# An antibody Fv against cyanophage Pam3 gp18

A tyrosine on a short helix, just ahead of the chain's tail, marks this site on the cyanophage baseplate Pam3 plug gp18 domain-containing protein.

Target sequence, possibly a single domain: MQSKKRLDGERMEAIKFNDANDIVTKVVLDNVQYRIRLTWNAVGEFWTLHLWDNDKKPLCCNLKIVPNFPLLMNHHRPGIPSGELIVLTDLEKITRSSFSNGAASLIYVTEAEFYGETV

Starting Fv: VH: QVQLQQSGPRLVRPSQTLSLTCAISGDSISNTDVAWSWIRQSPSRGLEWLGRTLYYRRWYNDYAVSVKSRITVNPDTSRNQFTLQLNSVTPEDTALYYCARDKMKERIGLPTVFDYWGQGTLVTVSS VL: QSALTQPASVSGSPGQSITISCTGTSSDVGYGKLLNWYQQHPDKAPKVLLYETNKRASGVSSRFSGSKSGNTASLTISGLQAEDQADYHCSSQTSFWEPVFGGGTKLTVL

Predicted complex (target, then binder):
């Protein structure tokens, strides 16, 4: 199944999740179901993201969230989505409340949207 | 020092194909940290990004929605250059065309920076 | 319509400060909410001045500064000089990761 760019006029939607220090949410990426776990490290004052398949098998662990960085860039392999998970923000540092107050948003960008069409 | 040198015809008749070449020195077309873009400028529309080619694990092309049905950007690794082909041109395609290095990957997240530009080629589309 | 709106022209006298605005919409522009600024002298290619809204490119005078509030970015040129007379372009990207430019602003130094 091939990834496609969104149609003109469509907008990316933020992945929604509850306001808590340790959250798991179900998502659909490239028409495949996954689970994303977000955890707040209170000592280091940063969020981490973990990616699991729909059966809660770990695919990618301990991805430190930094602003505007494609979290999956160095982790592409079979089973991992071919696009990128990015936290969009104007902030230099993402805080505990940045997702709940809307200052930061987690989005998925497809391979075609981020890199372009394969040749 | 990176330099981009453009070449190609300056006059193209309507319905023909506009073809331009950008030769790269001081960097490689296969540099995985950058992309290679074409941008045009006209008085009525200002600067418009047209498309790019890039290498990251494999080759990708990414084209502006407004021209994607007519554009091709091809890398040439043996000559360290890349080309623009824009098919079925009309007088609306008359513009000053630039190639540019696109630092998208060095600035992962957004937005890209065009840090080196070619000298520009004014292409006129007329009968 | 361009997703980034700039005034067509601005003017100022030597020594003054001027500001050029660049306004996007929250629905169409700024998924990173960062903007770049380019300076273009007549018959020359654009040259990057600012990136990531307020960071100066190598060799750019501290007279050039950038800021952003809401969906509007501003380029400020202090101590205006004759060589600052040029076109100025803001740039960002659409919600589809496509690079986009503002319409450009012609700065005249009187």
């Amino acid at each position: 199944m091939q990834s496609k760019k969104r149609l003109d006029g469509e907008r990316m939607e933020a992945i929604k999740f509850n306001d808590a220090n340790d959250i798991v949410t179900k998502v659909v990426l490239d028409n495949v179901q996954y689970r994303i776990r977000l955890t707040w490290n209170a000592v280091g004052e940063f969020w981490t993201l973990h990616l699991w398949d729909n059966d809660k098998k770990p695919l990618c662990c301990n991805l430190k969230i930094v602003p505007n960085f494609p979290l999956l860039m160095n982790h592409h392999r079979p089973g991992i989505p071919s696009g990128e998970l990015i936290v969009l923000t104007d902030l230099e540092k993402i805080t505990r409340s940045s997702f709940s107050n809307g200052a930061a948003s987690l989005i998925y960008v497809t391979e075609a949207e981020f890199y372009g069409e394969t040749v | 020092q990176v330099q981009l040198q453009q070449s190609g015809p300056r006059l193209v008749r309507p319905s023909q194909t506009l073809s331009l070449t950008c030769a790269i020195s001081g960097d490689s077309i296969s540099n995985t940290d950058v992309a290679w873009s074409w941008i045009r400028q006209s008085p009525s529309r200002g600067l418009e990004w047209l498309g790019r080619t890039l290498y990251y694990r494999r080759w990708y092309n990414d084209y502006a929605v407004s021209v994607k049905s007519r554009i091709t950007v091809n890398p040439d690794t043996s000559r360290n250059q890349f080309t623009l082909q824009l098919n079925s041109v009309t007088p609306e395609d008359t513009a000053l065309y630039y190639c540019a290095r696109d630092k998208m990957k060095e600035r992962i997240g957004l937005p890209t920076v065009f840090d080196y530009w070619g000298q520009g080629t004014l292409v006129t589309v007329s009968s | 319509q361009s997703a980034l709106t700039q005034p067509a022209s601005v003017s100022g006298s030597p020594g003054q400060s001027i500001t050029i605005s660049c306004t996007g919409t929250s629905s169409d522009v700024g998924y990173g909410k960062l903007l770049n600024w380019y300076q273009q002298h007549p018959d020359k290619a654009p040259k990057v001045l600012l990136y990531e809204t307020n960071k100066r490119a190598s060799g750019v005078s501290s007279r050039f500064s950038g800021s952003k509030s809401g969906n509007t970015a501003s380029l400020t040129i202090s101590g205006l000089q004759a060589e600052d007379q040029a076109d100025y372009h803001c740039s960002s990207q659409t919600s589809f990761w496509e690079p986009v430019f503002g319409g450009g602003t012609k700065l005249t130094v009187l």

Initially, heavy CDR2 lies against that tyrosine, Tyr115, and the tail, while heavy CDR3 meets the target around Phe69. Light CDR1 reaches target Leu88 and Asp90, and light CDR3 meets the N-terminal loop.

Binder residues are marked heavy or light, and unmarked residues are the target's. Numbering runs sequentially along each chain. All structures and outcomes here are computed, and none has been measured.

## The light-chain loops and heavy CDR2

What does proline do in place of light Glu98, a CDR3 residue with no lasting target contact?

It outperforms the start in silico and becomes the reference, the running best on which new variants are built. Proline makes no lasting contact either, but the pose shifts: light Phe96 meets Phe114 and heavy Arg52 hydrogen-bonds to the Tyr115 backbone, while some other packing is lost. Proline may help by stiffening the loop.

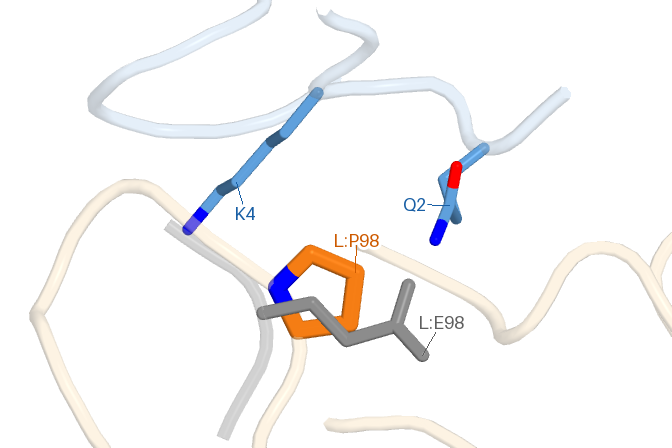
Proline (orange) in place of light Glu98 (gray), with target Gln2 and Lys4 (blue). Dashes in these pictures mark polar contacts in a single prediction; the description keeps to bonds found in a majority of the models.

What about lysine in place of heavy Arg58, which rests on Thr118, and leucine in place of light Ser95, which grazes Glu113 and Phe114?

The pair is predicted to boost binding, and both are carried forward. Lysine forms a salt bridge with Glu111, and leucine lies against Phe114. Charge pairing, added nonpolar contact or both could be responsible.

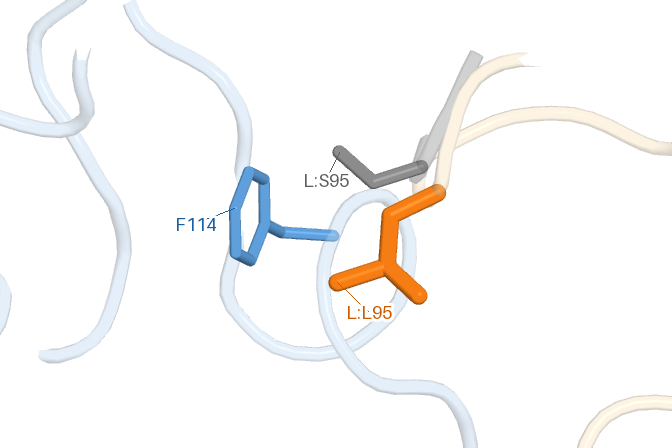
Leucine in place of light Ser95, with target Phe114.

Light Tyr31 contacts Thr89, Ala103 and Ala104 and hydrogen-bonds to nearby target backbone. How does lysine fare in its place?

It scores level with the reference and is not kept. Lysine lies along Leu88 and Thr89 and hydrogen-bonds to Ser105 and the Gly102 backbone. Its long stem and polar tip probably do much of the tyrosine's job.

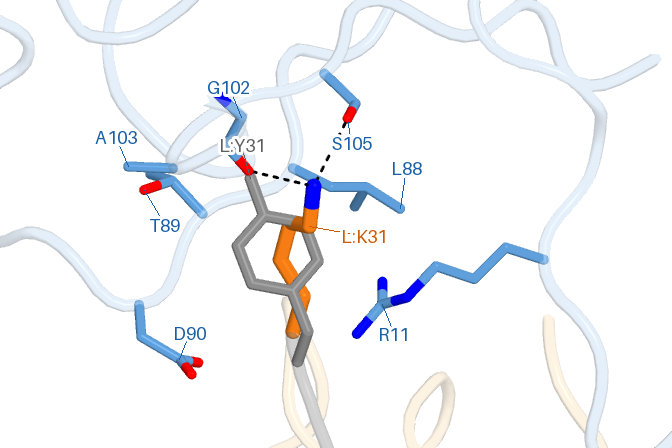
Lysine in place of light Tyr31, with target Leu88, Thr89, Gly102 and Ser105.

Heavy Tyr56 touches Met73 and Tyr115 and hydrogen-bonds to Asn74 and the Met73 backbone, while heavy Asn61 pairs backbones with Glu117 and touches Val119. What happens with glutamine and valine in their respective places?

The result is a predicted gain, and both join the reference. Glutamine retains only the Tyr115 contact, valine repeats the asparagine's contacts, and light Trp97 picks up Met12. Valine may favor the extended backbone that pairs with the tail, though neither substitution is tested alone.

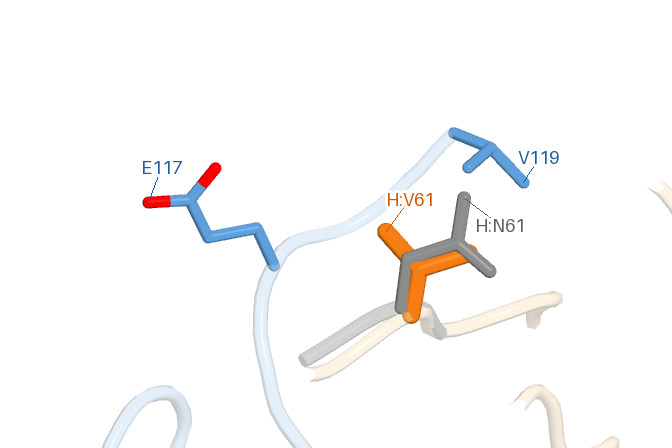
Valine in place of heavy Asn61, with target Glu117 and Val119.

What comes of phenylalanine in place of heavy Arg52, which brushes Phe114, plus asparagine in place of light Phe96, which sits against Met12, Ile86, Val109 and Phe114?

This variant scores below the reference. In a shifted pose, the new phenylalanine only skims Tyr115, and asparagine turns to the N-terminal loop, hydrogen-bonding to the Lys5 and Leu7 backbone. Taking a ring off a hydrophobic patch is a plausible cost, but the heavy substitution may contribute.

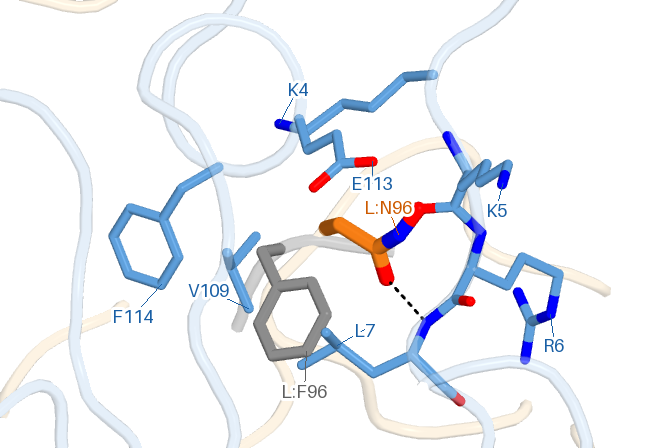
Asparagine in place of light Phe96, with target Lys5, Leu7, Val109 and Phe114.

How about lysine in place of light Gly32, whose backbone hydrogen-bonds to Asp90, with methionine in place of light Leu95, which contacts Phe114?

Predicted binding is about unchanged, so the reference stands. Methionine keeps the Phe114 contact, while lysine hardly reaches Thr89 and Asp90. The pose moves, adding a salt bridge from heavy Asp62 to Lys5 but parting light Phe96 from Met12, so the changes may cancel.

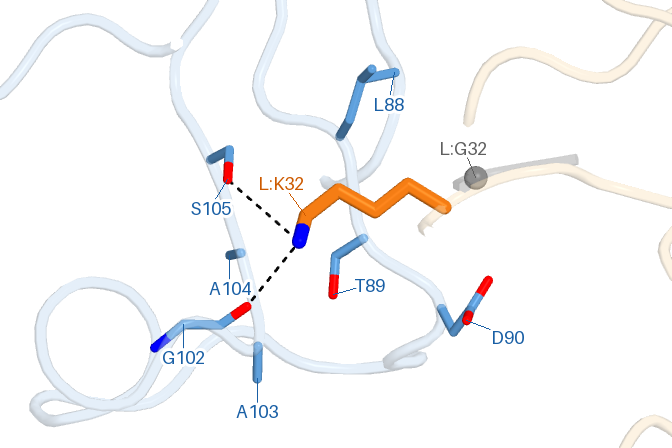
Lysine in place of light Gly32, with target Leu88, Thr89 and Asp90.

## Around target Phe69 and Tyr115

Heavy Ile108, in CDR3, just brushes Phe69. What does valine do in its place?

It roughly ties with the reference and is set aside. Valine skims Pro67, Asn68 and Phe69, and light Leu95 trades Phe114 for Asn68 and Ile86. At so loose a contact, one carbon fewer probably matters little.

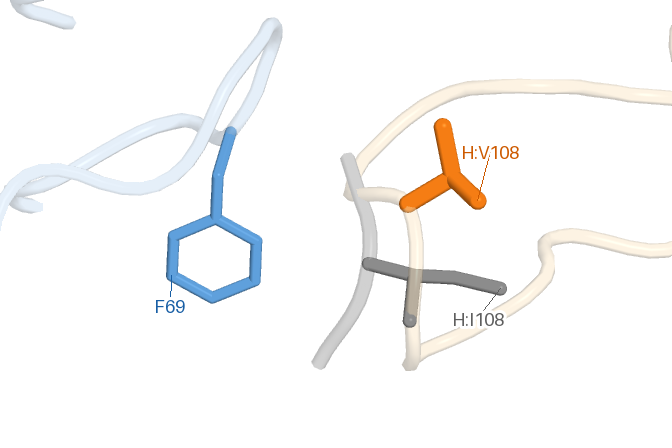
Valine in place of heavy Ile108, with target Phe69.

And glutamate in place of heavy Leu54, a CDR2 residue in faint contact with Tyr115?

That brings a large predicted loss. Glutamate touches Tyr115 just as faintly, so the contacts do not explain it. One possibility is that a charge is poorly accommodated where leucine supports the loop.

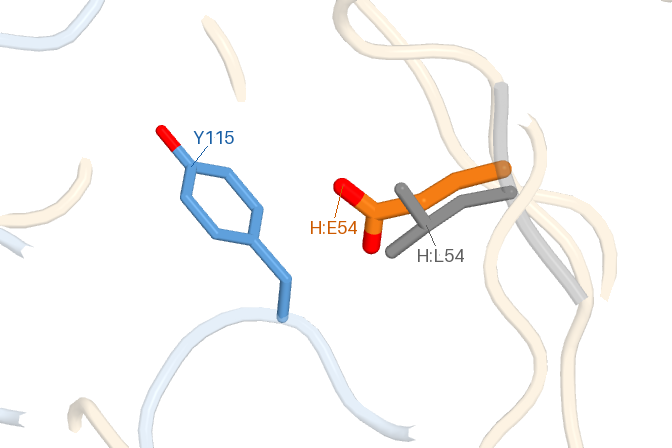
Glutamate in place of heavy Leu54, with target Tyr115.

Heavy Tyr60, also in CDR2, hydrogen-bonds to Glu111 and nestles against it, Tyr115, Gly116 and Thr118. What follows from alanine in its place?

The variant scores far below the reference, and no reliable bound structure emerges. Alanine has neither ring nor hydroxyl, which suggests that the tyrosine's packing and hydrogen bond anchor the antibody where helix meets tail.

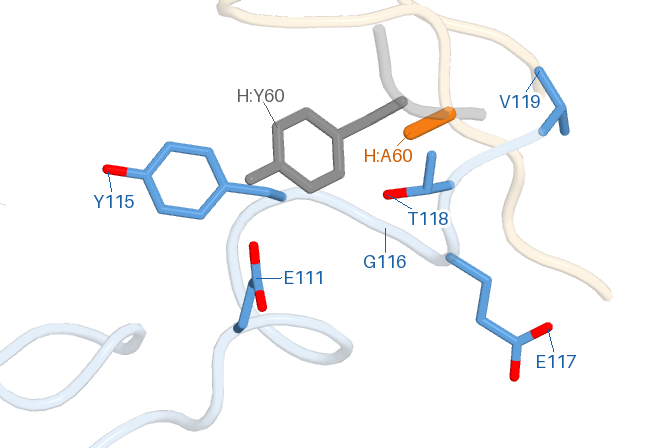
Alanine in place of heavy Tyr60, with target Glu111, Tyr115, Gly116 and Thr118.

What about glutamate in place of that same heavy Tyr60, with tryptophan in place of light Phe96 on the patch around Ile86 and Phe114?

The pair is predicted to diminish binding sharply, and its placement is too uncertain to assign contacts. Glutamate may be repelled by Glu111. Since removing the tyrosine is already costly, tryptophan's own effect remains unknown.

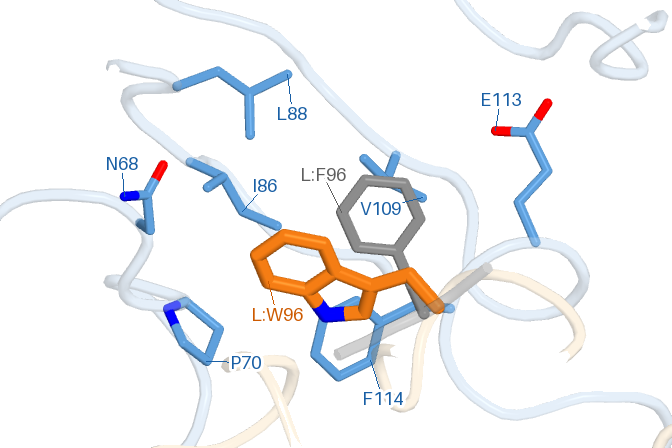
Tryptophan in place of light Phe96, overlaid on the reference pose, with target Ile86, Val109 and Phe114.

## The target's tail and His76

Heavy Val61 pairs backbones with Glu117 and touches Val119, while light Trp97 leans on Arg6 and Met12. How do asparagine and threonine fare in their respective places?

They underperform in silico. The restored asparagine keeps valine's contacts, whereas threonine finds no stable partner. Losing the broad indole surface is a likely cause, although valine's backbone preference could also count.

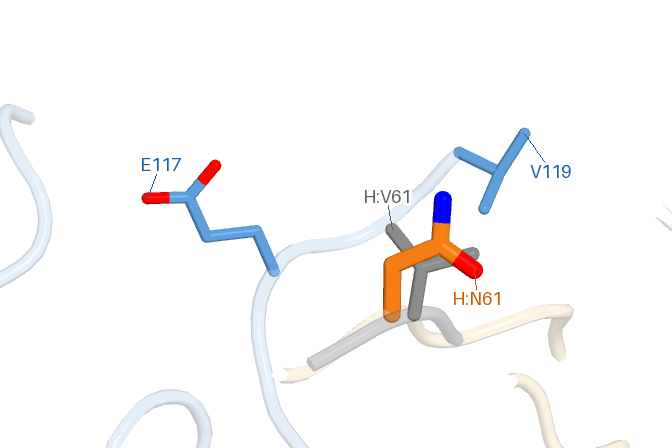
Asparagine in place of heavy Val61, with target Glu117 and Val119.

What happens with methionine in place of heavy Trp59, which both rests on Val119 and pairs with its backbone?

There is no clear predicted change, and tryptophan stays. Methionine preserves both interactions in a shifted pose, where heavy Arg57 gains a salt bridge to Glu111. Backbone pairing and a nonpolar side chain seem sufficient here.

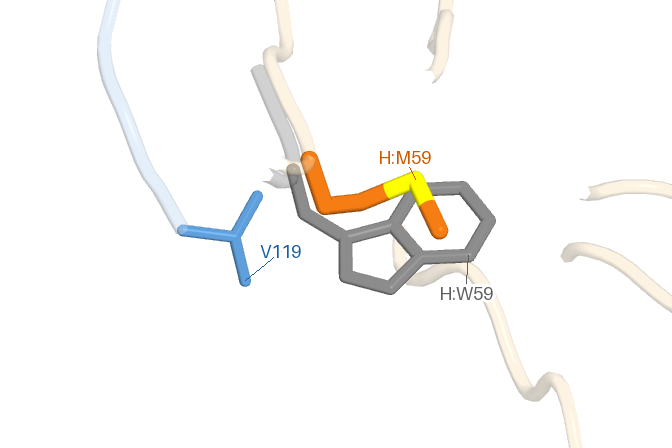
Methionine in place of heavy Trp59, with target Val119.

What of serine in place of heavy Arg57, which lies against His76, plus threonine in place of light Lys33, which grazes Asp90?

This is a predicted loss. Serine loses His76, threonine still grazes Asp90, and a pose shift draws light Phe96 off Ile86 and light Trp97 off Met12. Shorter reach or reduced positive charge near acidic residues could explain it.

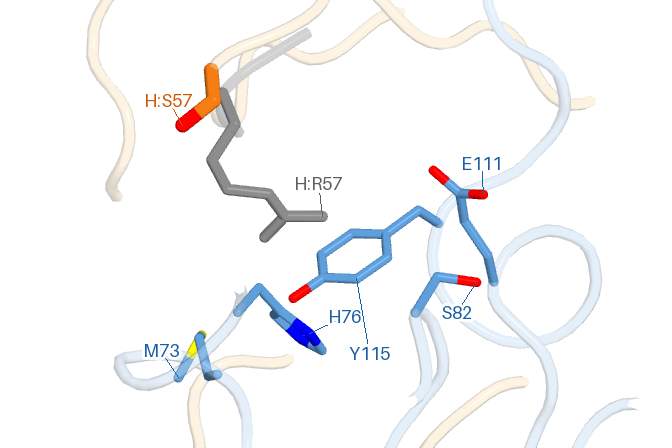
Serine in place of heavy Arg57, with target His76, Ser82 and Glu111.

## Heavy CDR3 and neighboring loops

Heavy Lys105 has no persistent target contact. What does serine do in its place?

It scores above the reference and is carried forward. Serine also stays clear of the target, but the pose adjusts: light Tyr31 gains Thr89 and Asp90, light Leu95 exchanges Phe114 for Asn68, and heavy-chain packing on Gly116 is lost. The benefit is presumably indirect, perhaps through the shape of heavy CDR3.

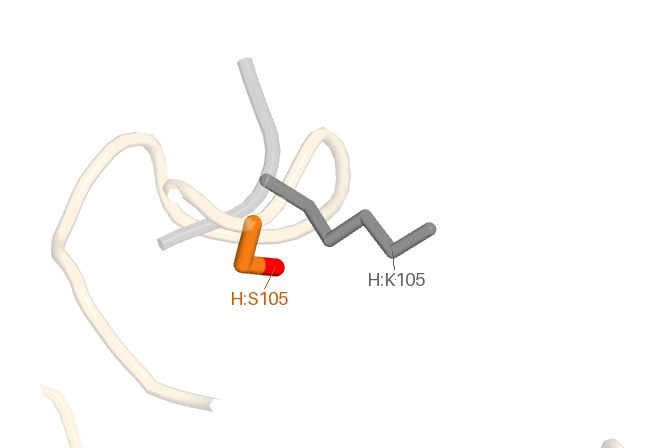
Serine in place of heavy Lys105, with no target residue near enough to show.

Heavy Tyr60 now contacts Glu111, Tyr115 and Thr118, and heavy Ile108 skims Asn68, Phe69, Pro70 and Phe114. What comes of lysine and asparagine in their respective places?

The variant underperforms by a wide margin in silico. In the altered pose, asparagine settles on Phe69 and Pro70, and the new lysine runs along the tail and forms a salt bridge with Glu111, while heavy Lys58 loses its own. A flexible chain probably cannot replace the ring, though asparagine may share the cost.

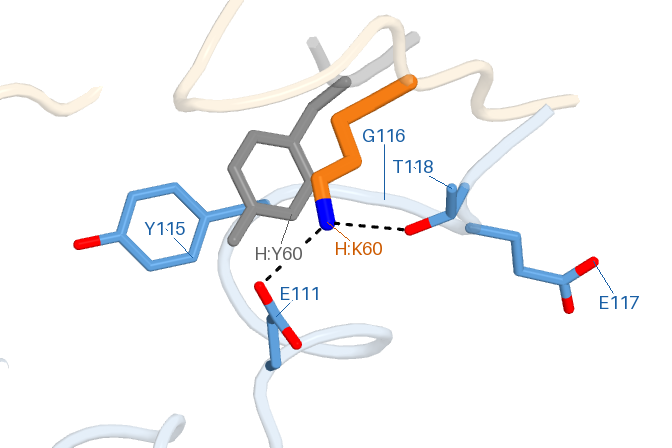
Lysine in place of heavy Tyr60, with target Glu111, Tyr115 and Thr118.

Heavy Gly109 lightly touches Phe69, Pro70, Met73 and Phe114, and light Gly32 brushes Asn68. What about tryptophan in place of each?

Together they are predicted to diminish binding. The heavy tryptophan covers Pro70, Met73 and Phe114 and the light one meets Leu88, but the pose shifts, separating light Leu95 from Asn68 and light Trp97 from Lys5. The added bulk may strain one or both loops.

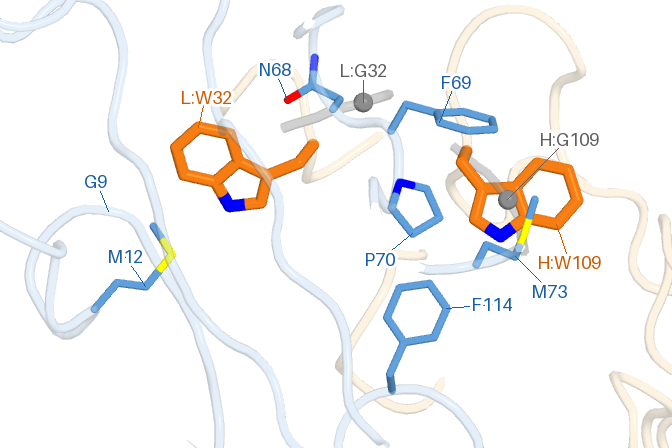
Tryptophans in place of heavy Gly109 and light Gly32, with target Asn68, Pro70, Met73 and Phe114.

## The whole interface

The best design carries heavy Gln56, heavy Lys58, heavy Val61, heavy Ser105, light Leu95 and light Pro98. It scores far above the start, and its interface is predicted with confidence.

Final Fv: VH: QVQLQQSGPRLVRPSQTLSLTCAISGDSISNTDVAWSWIRQSPSRGLEWLGRTLYQRKWYVDYAVSVKSRITVNPDTSRNQFTLQLNSVTPEDTALYYCARDKMSERIGLPTVFDYWGQGTLVTVSS VL: QSALTQPASVSGSPGQSITISCTGTSSDVGYGKLLNWYQQHPDKAPKVLLYETNKRASGVSSRFSGSKSGNTASLTISGLQAEDQADYHCSSQTLFWPPVFGGGTKLTVL

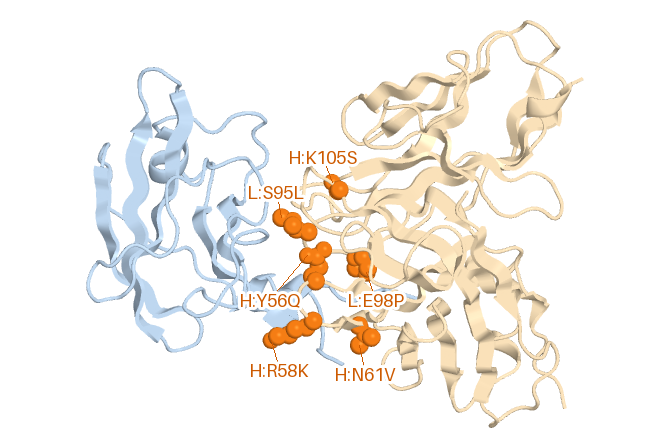
The final complex, with the target pale blue, the binder pale orange and side chains that differ from the start as orange spheres.

What does this target want from a binder?

The predictions favor tyrosine at heavy 60, against Glu111 and Tyr115, flanked by backbone pairing with the tail. Tryptophan or methionine serves at heavy 59. Valine at heavy 61, glutamine at heavy 56, lysine facing Glu111 at heavy 58 and leucine at light 95 are favored, though each arrives as part of a pair. Aromatic rings at light 96 and 97 appear to suit the N-terminal loop and nearby hydrophobic surface. Away from direct contact, proline at light 98 and serine at heavy 105 each bring a predicted gain.

The predictions argue most strongly against replacing heavy Tyr60 or putting glutamate at heavy 54. On paired evidence only, they also disfavor small polar residues at heavy 57, light 96 or light 97, and tryptophans at both heavy 109 and light 32.